# Editing a minibinder against a Solanum protease inhibitor

The target is a protease inhibitor protein from Solanum.

Target sequence: MSTAGCSSACKVTGKSSWPELMGTNVAKAVSVIQTENPSVHVKVLNMSKPIPLPVDCARVVVFVDDTNKVALPPVIC

Starting binder: GKVEIEVDGKTTEYNLKDLKGDKDNNSYEVQIDKDYVLVLVINDDGEVNVAPEFSYKADKYSYIILTIDGDKYEAIADKDDNSYKVRKIPQ

This is the structural model for those sequences.
Amino acid sequence: MSTAGCSSACKVTGKSSWPELMGTNVAKAVSVIQTENPSVHVKVLNMSKPIPLPVDCARVVVFVDDTNKVALPPVIC
Amino acid sequence: GKVEIEVDGKTTEYNLKDLKGDKDNNSYEVQIDKDYVLVLVINDDGEVNVAPEFSYKADKYSYIILTIDGDKYEAIADKDDNSYKVRKIPQ
């Protein structure tokens, strides 16, 4: 799963990715993201799922593994 | 959809549609105390994950019972992870 096109589709001022959340419990990760950027909503998906389309510049996508740990760096997409 | 949260012997009921979040975002914020917010994440597989909002510590409420659409869950604080270990309780 690649999120490489996400940041180029959105003009974002401020924090747009959370690589430090890799491997954390998803609920903890959501709480951090929503605290640091209260303007976004978080979409949680299993890493087997495709990136949702269309790109939503007010959405942070969090991909998790089968143990509900963050499996990819969360990004605005 | 409805969530009941039992903490310290007190049960409060919430409607999911009234919480910050929506069904397309998998996450909800629940203010259970003046100074304590829970973040609930219900993933696409229906698994429930619970943590306090970032500024709070899980050990403030070490044991929480959640009922989500009739299914009961036991959430036990994990202060090392600042989250809750969640187990579905058989009906």

Every structure and binding effect here is predicted by computation, with nothing measured experimentally.

## The binder's strands and loops

Q: The starting binder is the first template, the design to edit and compare against. What does N82H, in strand 8, do?

A: The predicted effect is negative. Neither version docks reliably, so contacts cannot explain why.

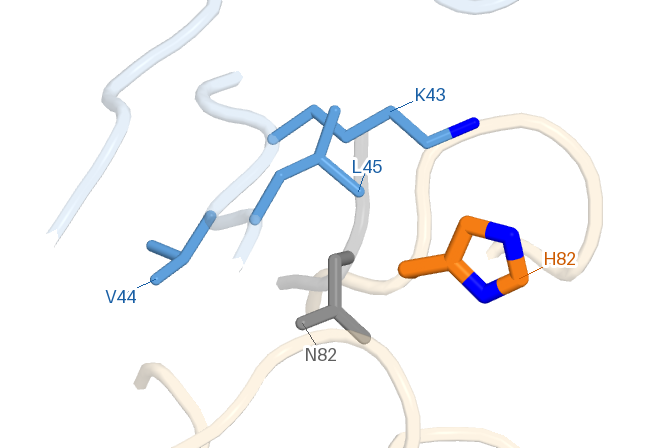
N82H near target Lys43, Val44 and Leu45, with the old binder overlaid on the new pose (old side chain gray, new orange, target residues blue). In every panel, a dashed line is a polar contact in that particular model; some don't hold up in repeat predictions, and the text doesn't count them.

Q: How do V39T and N49T, in strands 4 and 5, fare?

A: This candidate is less likely to bind, by the model. Threonine generally suits strands, but no dependable binding position emerges.

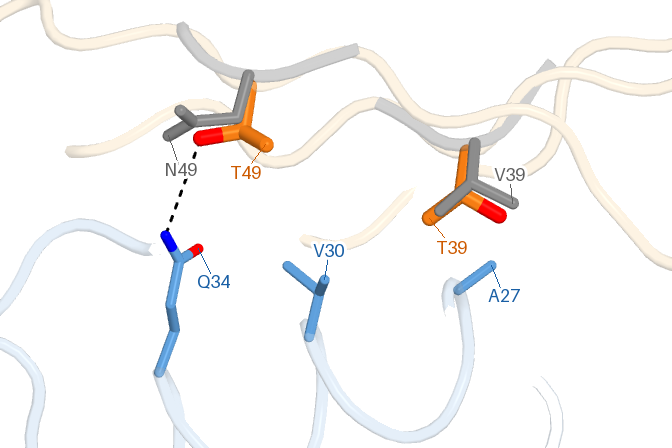
V39T and N49T near target Ala27, Val30 and Gln34, with the old binder overlaid on the new pose.

Q: What about strand edits S27T and A51L with loop edits F54I and D81E?

A: Together they are expected to reduce affinity. Placement remains uncertain, and no single edit can be blamed.

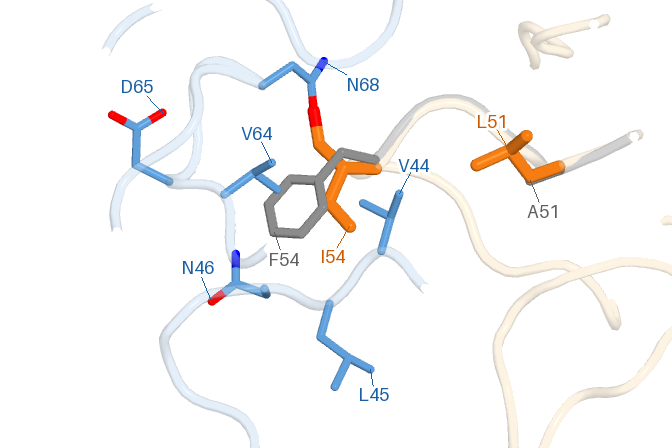
F54I and A51L near target Val44, Val64 and Asn68, with the old binder overlaid on the new pose.

Q: Does the loop edit K20L matter?

A: The predicted effect is about neutral, so the template stays. Leucine removes a positive charge and makes no lasting target contact.

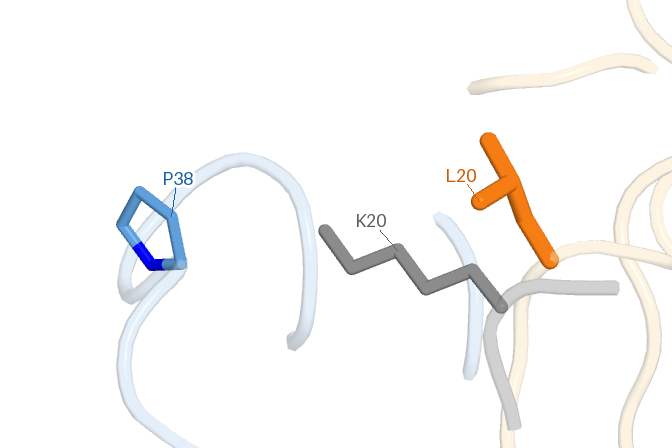
K20L with target Pro38.

Q: What follows from D24T and N25W in a loop, plus E29T and V41W in strands 3 and 4?

A: Binding becomes less likely, by the model. Two acids go and two bulky rings arrive, but there is no trustworthy complex to interpret.

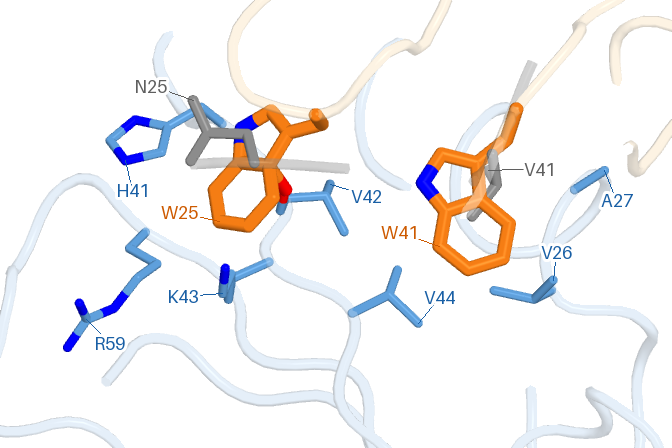
N25W and V41W near target Val26, Ala27 and His41 through Val44.

## Along the target's helix

Q: What does the charge reversal E53K do in its loop?

A: It is expected to enhance affinity, and is carried forward. The binder now has a defined placement, with Lys53 grazing target Ser31 and Thr35. Such faint contacts with uncharged residues do not explain the gain.

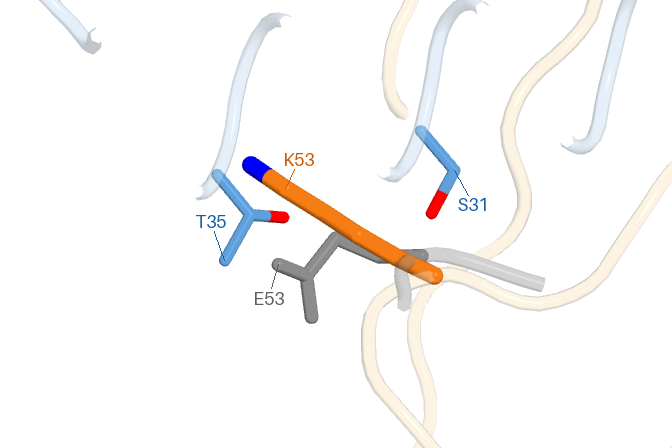
E53K beside target Ser31 and Thr35.

Q: How does N82D, in strand 8, compare?

A: The candidate is far more likely to bind, by the model, and becomes the template. Like asparagine, Asp82 only brushes target Lys28, though its negative charge may attract that lysine. Elsewhere, binder Asp22 gains a hydrogen bond to the backbone of target Val42, while binder Asn25, Val39 and Val41 lose packing against target His41, Val30 and Val26, respectively.

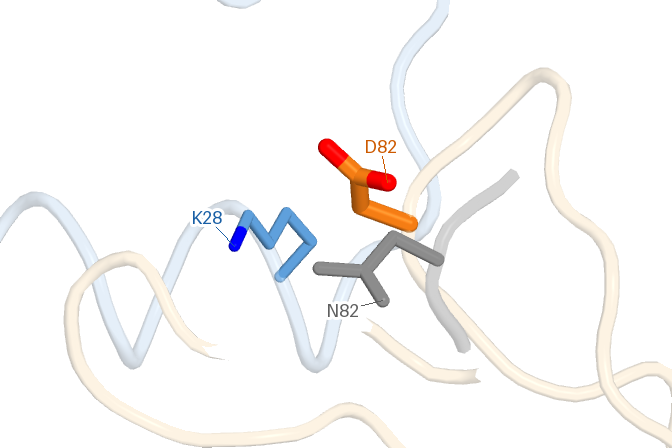
N82D beside target Lys28.

Q: What happens with E29N, in strand 3?

A: The predicted effect is negative. Binder Glu29 skims target Gln34, whereas Asn29 hydrogen-bonds to it. Binder Val39 and Val41 regain packing, and Asn49 bonds to target Asn25. However, the backbone of binder Phe54 loses its hydrogen bond to target Lys28, which may outweigh those additions.

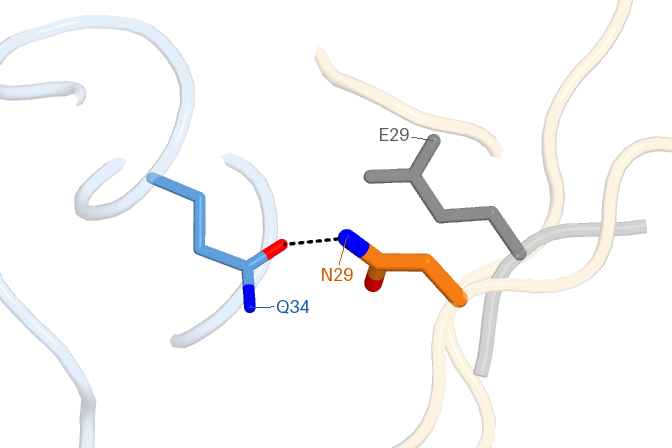
E29N beside target Gln34.

Q: Suppose E29N comes with the loop edit F54Y?

A: The pair is expected to reduce affinity. Asn29 only grazes target Gln34. Tyr54 keeps phenylalanine's packing against target Thr35 but lacks its backbone hydrogen bonds to Lys28 and Ser31, a possible cost. Packing elsewhere along the helix shows both gains and losses.

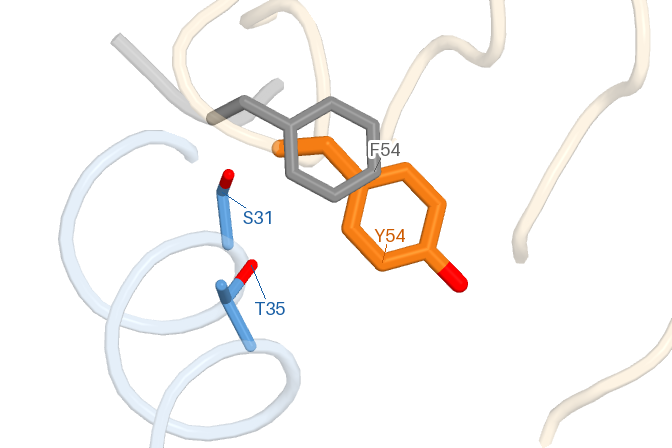
F54Y beside target Ser31 and Thr35.

## The target's Asn68 loop and the binder's periphery

Q: What do N43Y and E47Q, in strands 4 and 5, do?

A: They make binding far less likely, by the model. Both original residues hydrogen-bond to target Asn68. Tyr43 keeps that bond and rests against target Val44 and Asn68, but Gln47 scarcely reaches Asn68. Binder Asp22 also loses its hold on target His41 and Val42. The larger ring may shift the binder, with new contacts elsewhere failing to compensate.

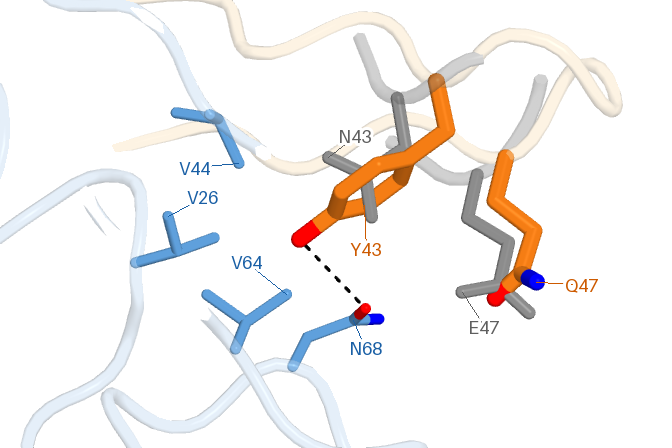
N43Y and E47Q among target Val26, Val44, Val64 and Asn68.

Q: And K85N, in strand 8?

A: The predicted effect is strongly negative. Lys85 has no persistent target contact, yet replacing it leaves the binder without a reliable placement. An indirect role in fold or charge balance is possible.

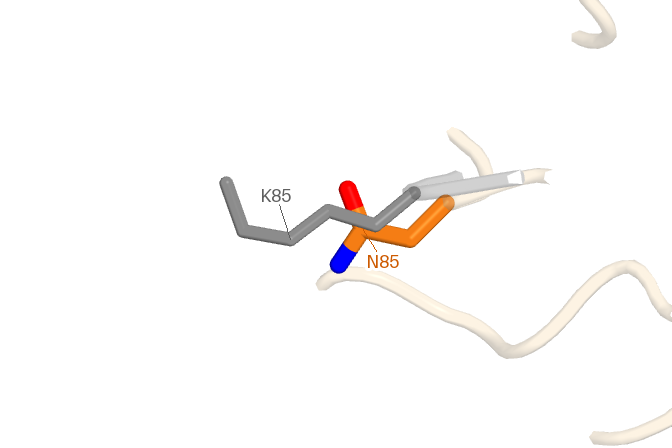
K85N, with no target residue close enough to draw.

## Around the target's Val26, Val30 and Val42

Q: How does S27I, in strand 3, fare alongside F54Y?

A: The pair is expected to enhance affinity, and both edits join the template. Ser27 hardly reaches target Val30 and Gln34, whereas Ile27 nestles against Val30 and Val42. Binder Asn25 gains a hydrogen bond to the target's Val42 backbone, Asp22 bonds to target Gln34, and Asp44 forms a salt bridge with target Lys43. Tyr54 makes only glancing contacts, so covering the valines with isoleucine is a plausible explanation, though S27I is never tested alone.

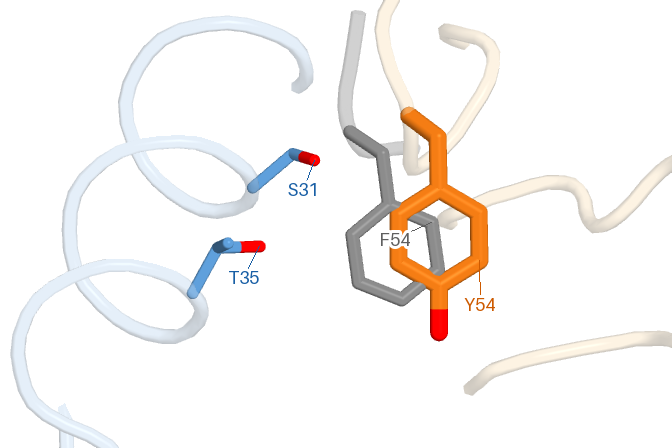
F54Y with target Ser31 and Thr35.

Q: What comes of loop edits L16F and A58H with strand edits E29N and S83A?

A: Binding is more likely, by the model, and all four are kept. Positions 16 and 58 make no sustained target contact before or after. Ala83 lies against target Asn25, as serine does, and Asn29 gains a hydrogen bond to target Gln34. Binder Asn25, Val39 and Val41 add packing on target Lys43, Val30 and Val26, respectively, while the newly gained Asp22 bond and Asp44 salt bridge disappear. E29N is unfavorable alone on an earlier template, so its contribution here is uncertain.

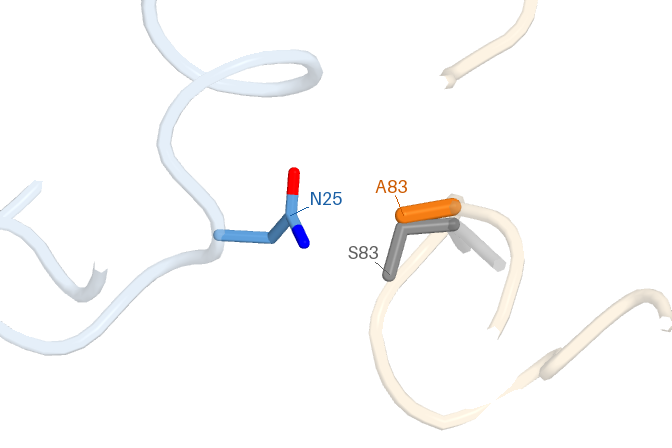
S83A beside target Asn25.

Q: What does N49D do in strand 5?

A: It is expected to reduce affinity. Asn49 sits against target Val26 and Asn68. Asp49 leaves Asn68, packs against target Val26 and Ala27, and hydrogen-bonds to their backbones and to target Asn25. Partly burying a charge may cost more than these bonds return.

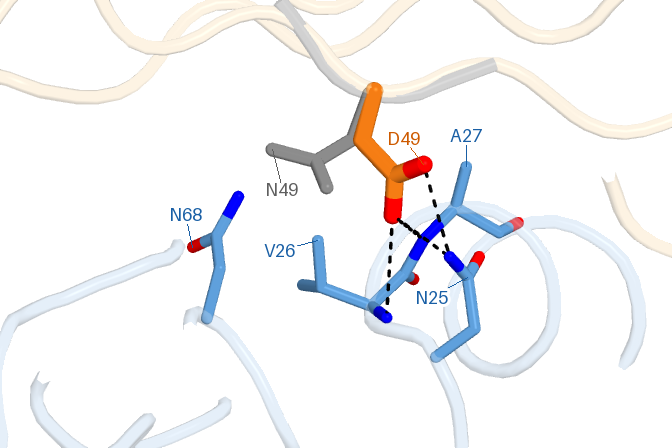
N49D among target Asn25, Val26, Ala27 and Asn68.

Q: And N49L at the same position?

A: Predicted affinity is essentially unchanged, and the template keeps Asn49. Leucine preserves the contacts with target Val26 and Asn68, although binder Val41 loses its packing on target Val26 and Val30. Position 49 seems to tolerate an uncharged replacement better than an acid.

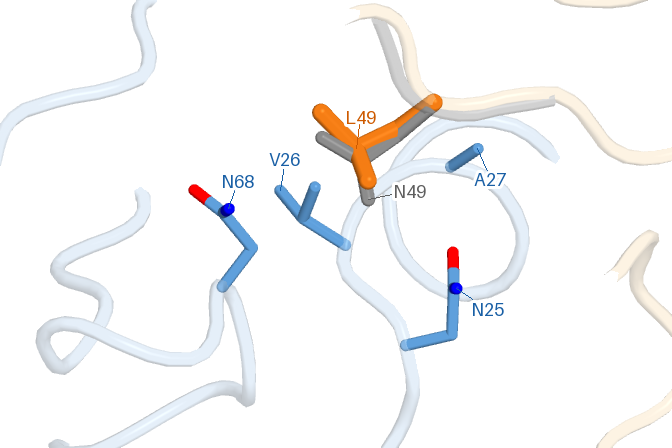
N49L among target Asn25, Val26, Ala27 and Asn68.

## The target's His41 strand and surface lysines

Q: What is the effect of loop edits D22P and K53G with strand edits A51V and D82L?

A: The candidate is far less likely to bind, by the model, and no longer docks convincingly. In the template, Asp22 contacts target His41 and the Val42 backbone, Ala51 fits against target Ala27 and Lys28, Lys53 skims the helix, and Asp82 forms a salt bridge with target Lys28. Removing both acids or crowding the alanine's site could each contribute.

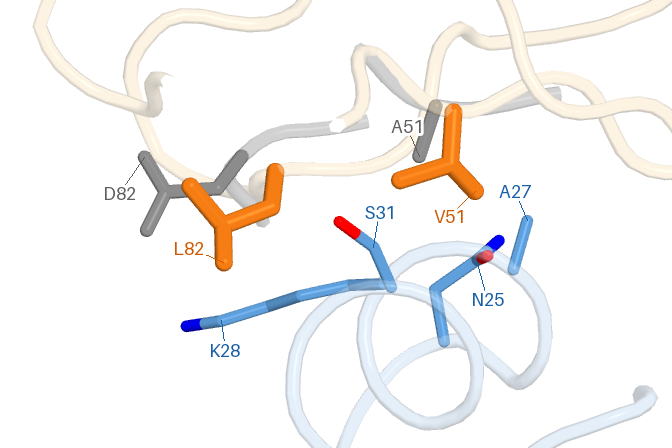
D82L and A51V overlaid on the template's pose, near target Asn25, Ala27, Lys28 and Ser31.

Q: How about loop edits D22R, N25W and K53R with I27E in strand 3?

A: A large reduction in affinity is expected. Arg22 disengages and Trp25 moves onto target His41, so neither hydrogen-bonds to the target's Val42 backbone. Glu27 bonds to target Gln34 but puts a charge against Val30 and Val42, probably a poor match. New hydrogen bonds, including one from Arg53 to target Thr35, apparently cannot compensate.

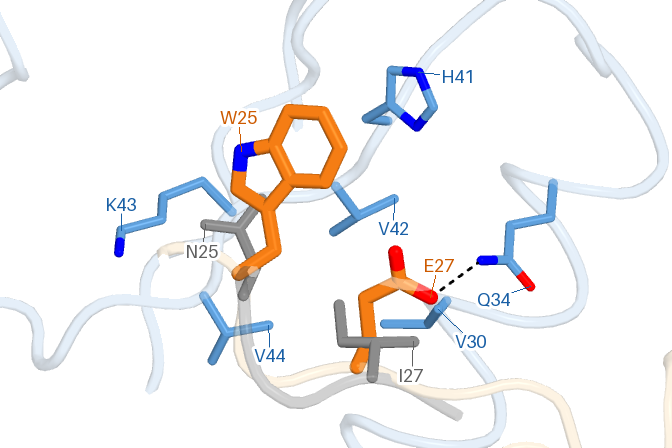
I27E and N25W near target Val30, Gln34, His41 and Val42.

Q: What results from loop edit D22I with strand edits N29F, E47Q and D82F?

A: The predicted effect is sharply negative. Ile22, Phe29 and Phe82 still touch their target partners but give up, respectively, the Val42 backbone bond, the Gln34 bond and the Lys28 salt bridge. Gln47 retains the bond to target Asn68, while binder Asp81 switches from target Lys69 to Lys28. Nonpolar bulk seems a poor substitute for this set of polar links.

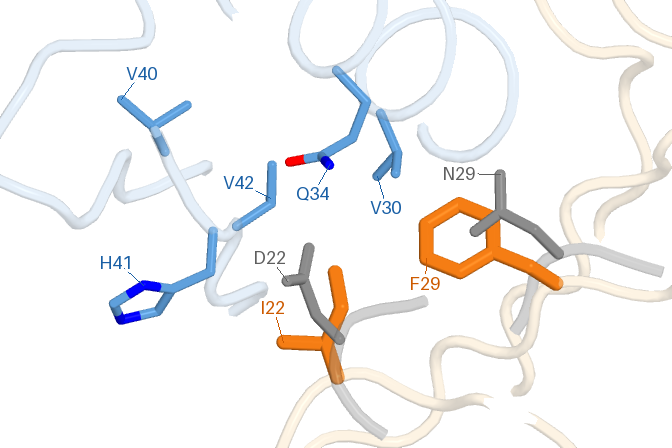
D22I and N29F near target Val30, Gln34, His41 and Val42.

Q: What does lengthening a loop acid with D81E do?

A: Binding is about as likely as before, by the model, so Asp81 stays. Either acid forms a salt bridge with target Lys69, suggesting that length matters little here. Binder Tyr54 adds contacts with target Ser31 and Thr35 without evident benefit.

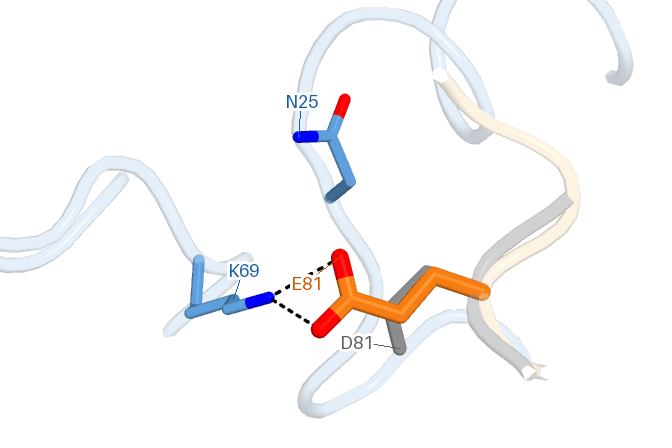
D81E near target Asn25 and Lys69.

## The whole interface

The best design carries L16F, S27I, E29N, E53K, F54Y, A58H, N82D and S83A. It has a confidently predicted interface and is far more likely to bind than the starting binder, by the model.

Final binder: GKVEIEVDGKTTEYNFKDLKGDKDNNIYNVQIDKDYVLVLVINDDGEVNVAPKYSYKHDKYSYIILTIDGDKYEAIADKDDDAYKVRKIPQ

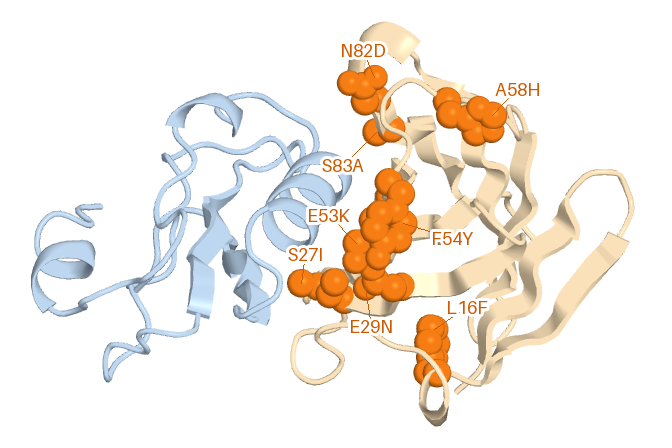
The final complex, with the target pale blue, the binder pale orange and side chains that differ from the start as orange spheres.

The predictions favor a compact nonpolar center: binder Ile27, Val39, Val41 and Ala51 covering target Val26, Ala27, Val30 and Val42. Beside it, binder position 49 accepts asparagine or leucine, and Ala83 meets target Asn25.

Around that center they favor polar partners. Binder Asp22 and Asn25 hydrogen-bond to the target's Val42 backbone, Asn29 to target Gln34, and Asn43 and Glu47 to target Asn68. Binder Tyr56 and the Pro52 backbone hold target Ser31, while acids at binder positions 81 and 82 pair with target Lys69 and Lys28.

The predictions argue against aspartate at binder position 49 and asparagine in place of Lys85. On the less certain evidence of combined edits, they also favor keeping charge away from position 27 and avoiding bulky or nonpolar replacements at the polar rim, especially those that sacrifice bonds to the target's Val42 backbone.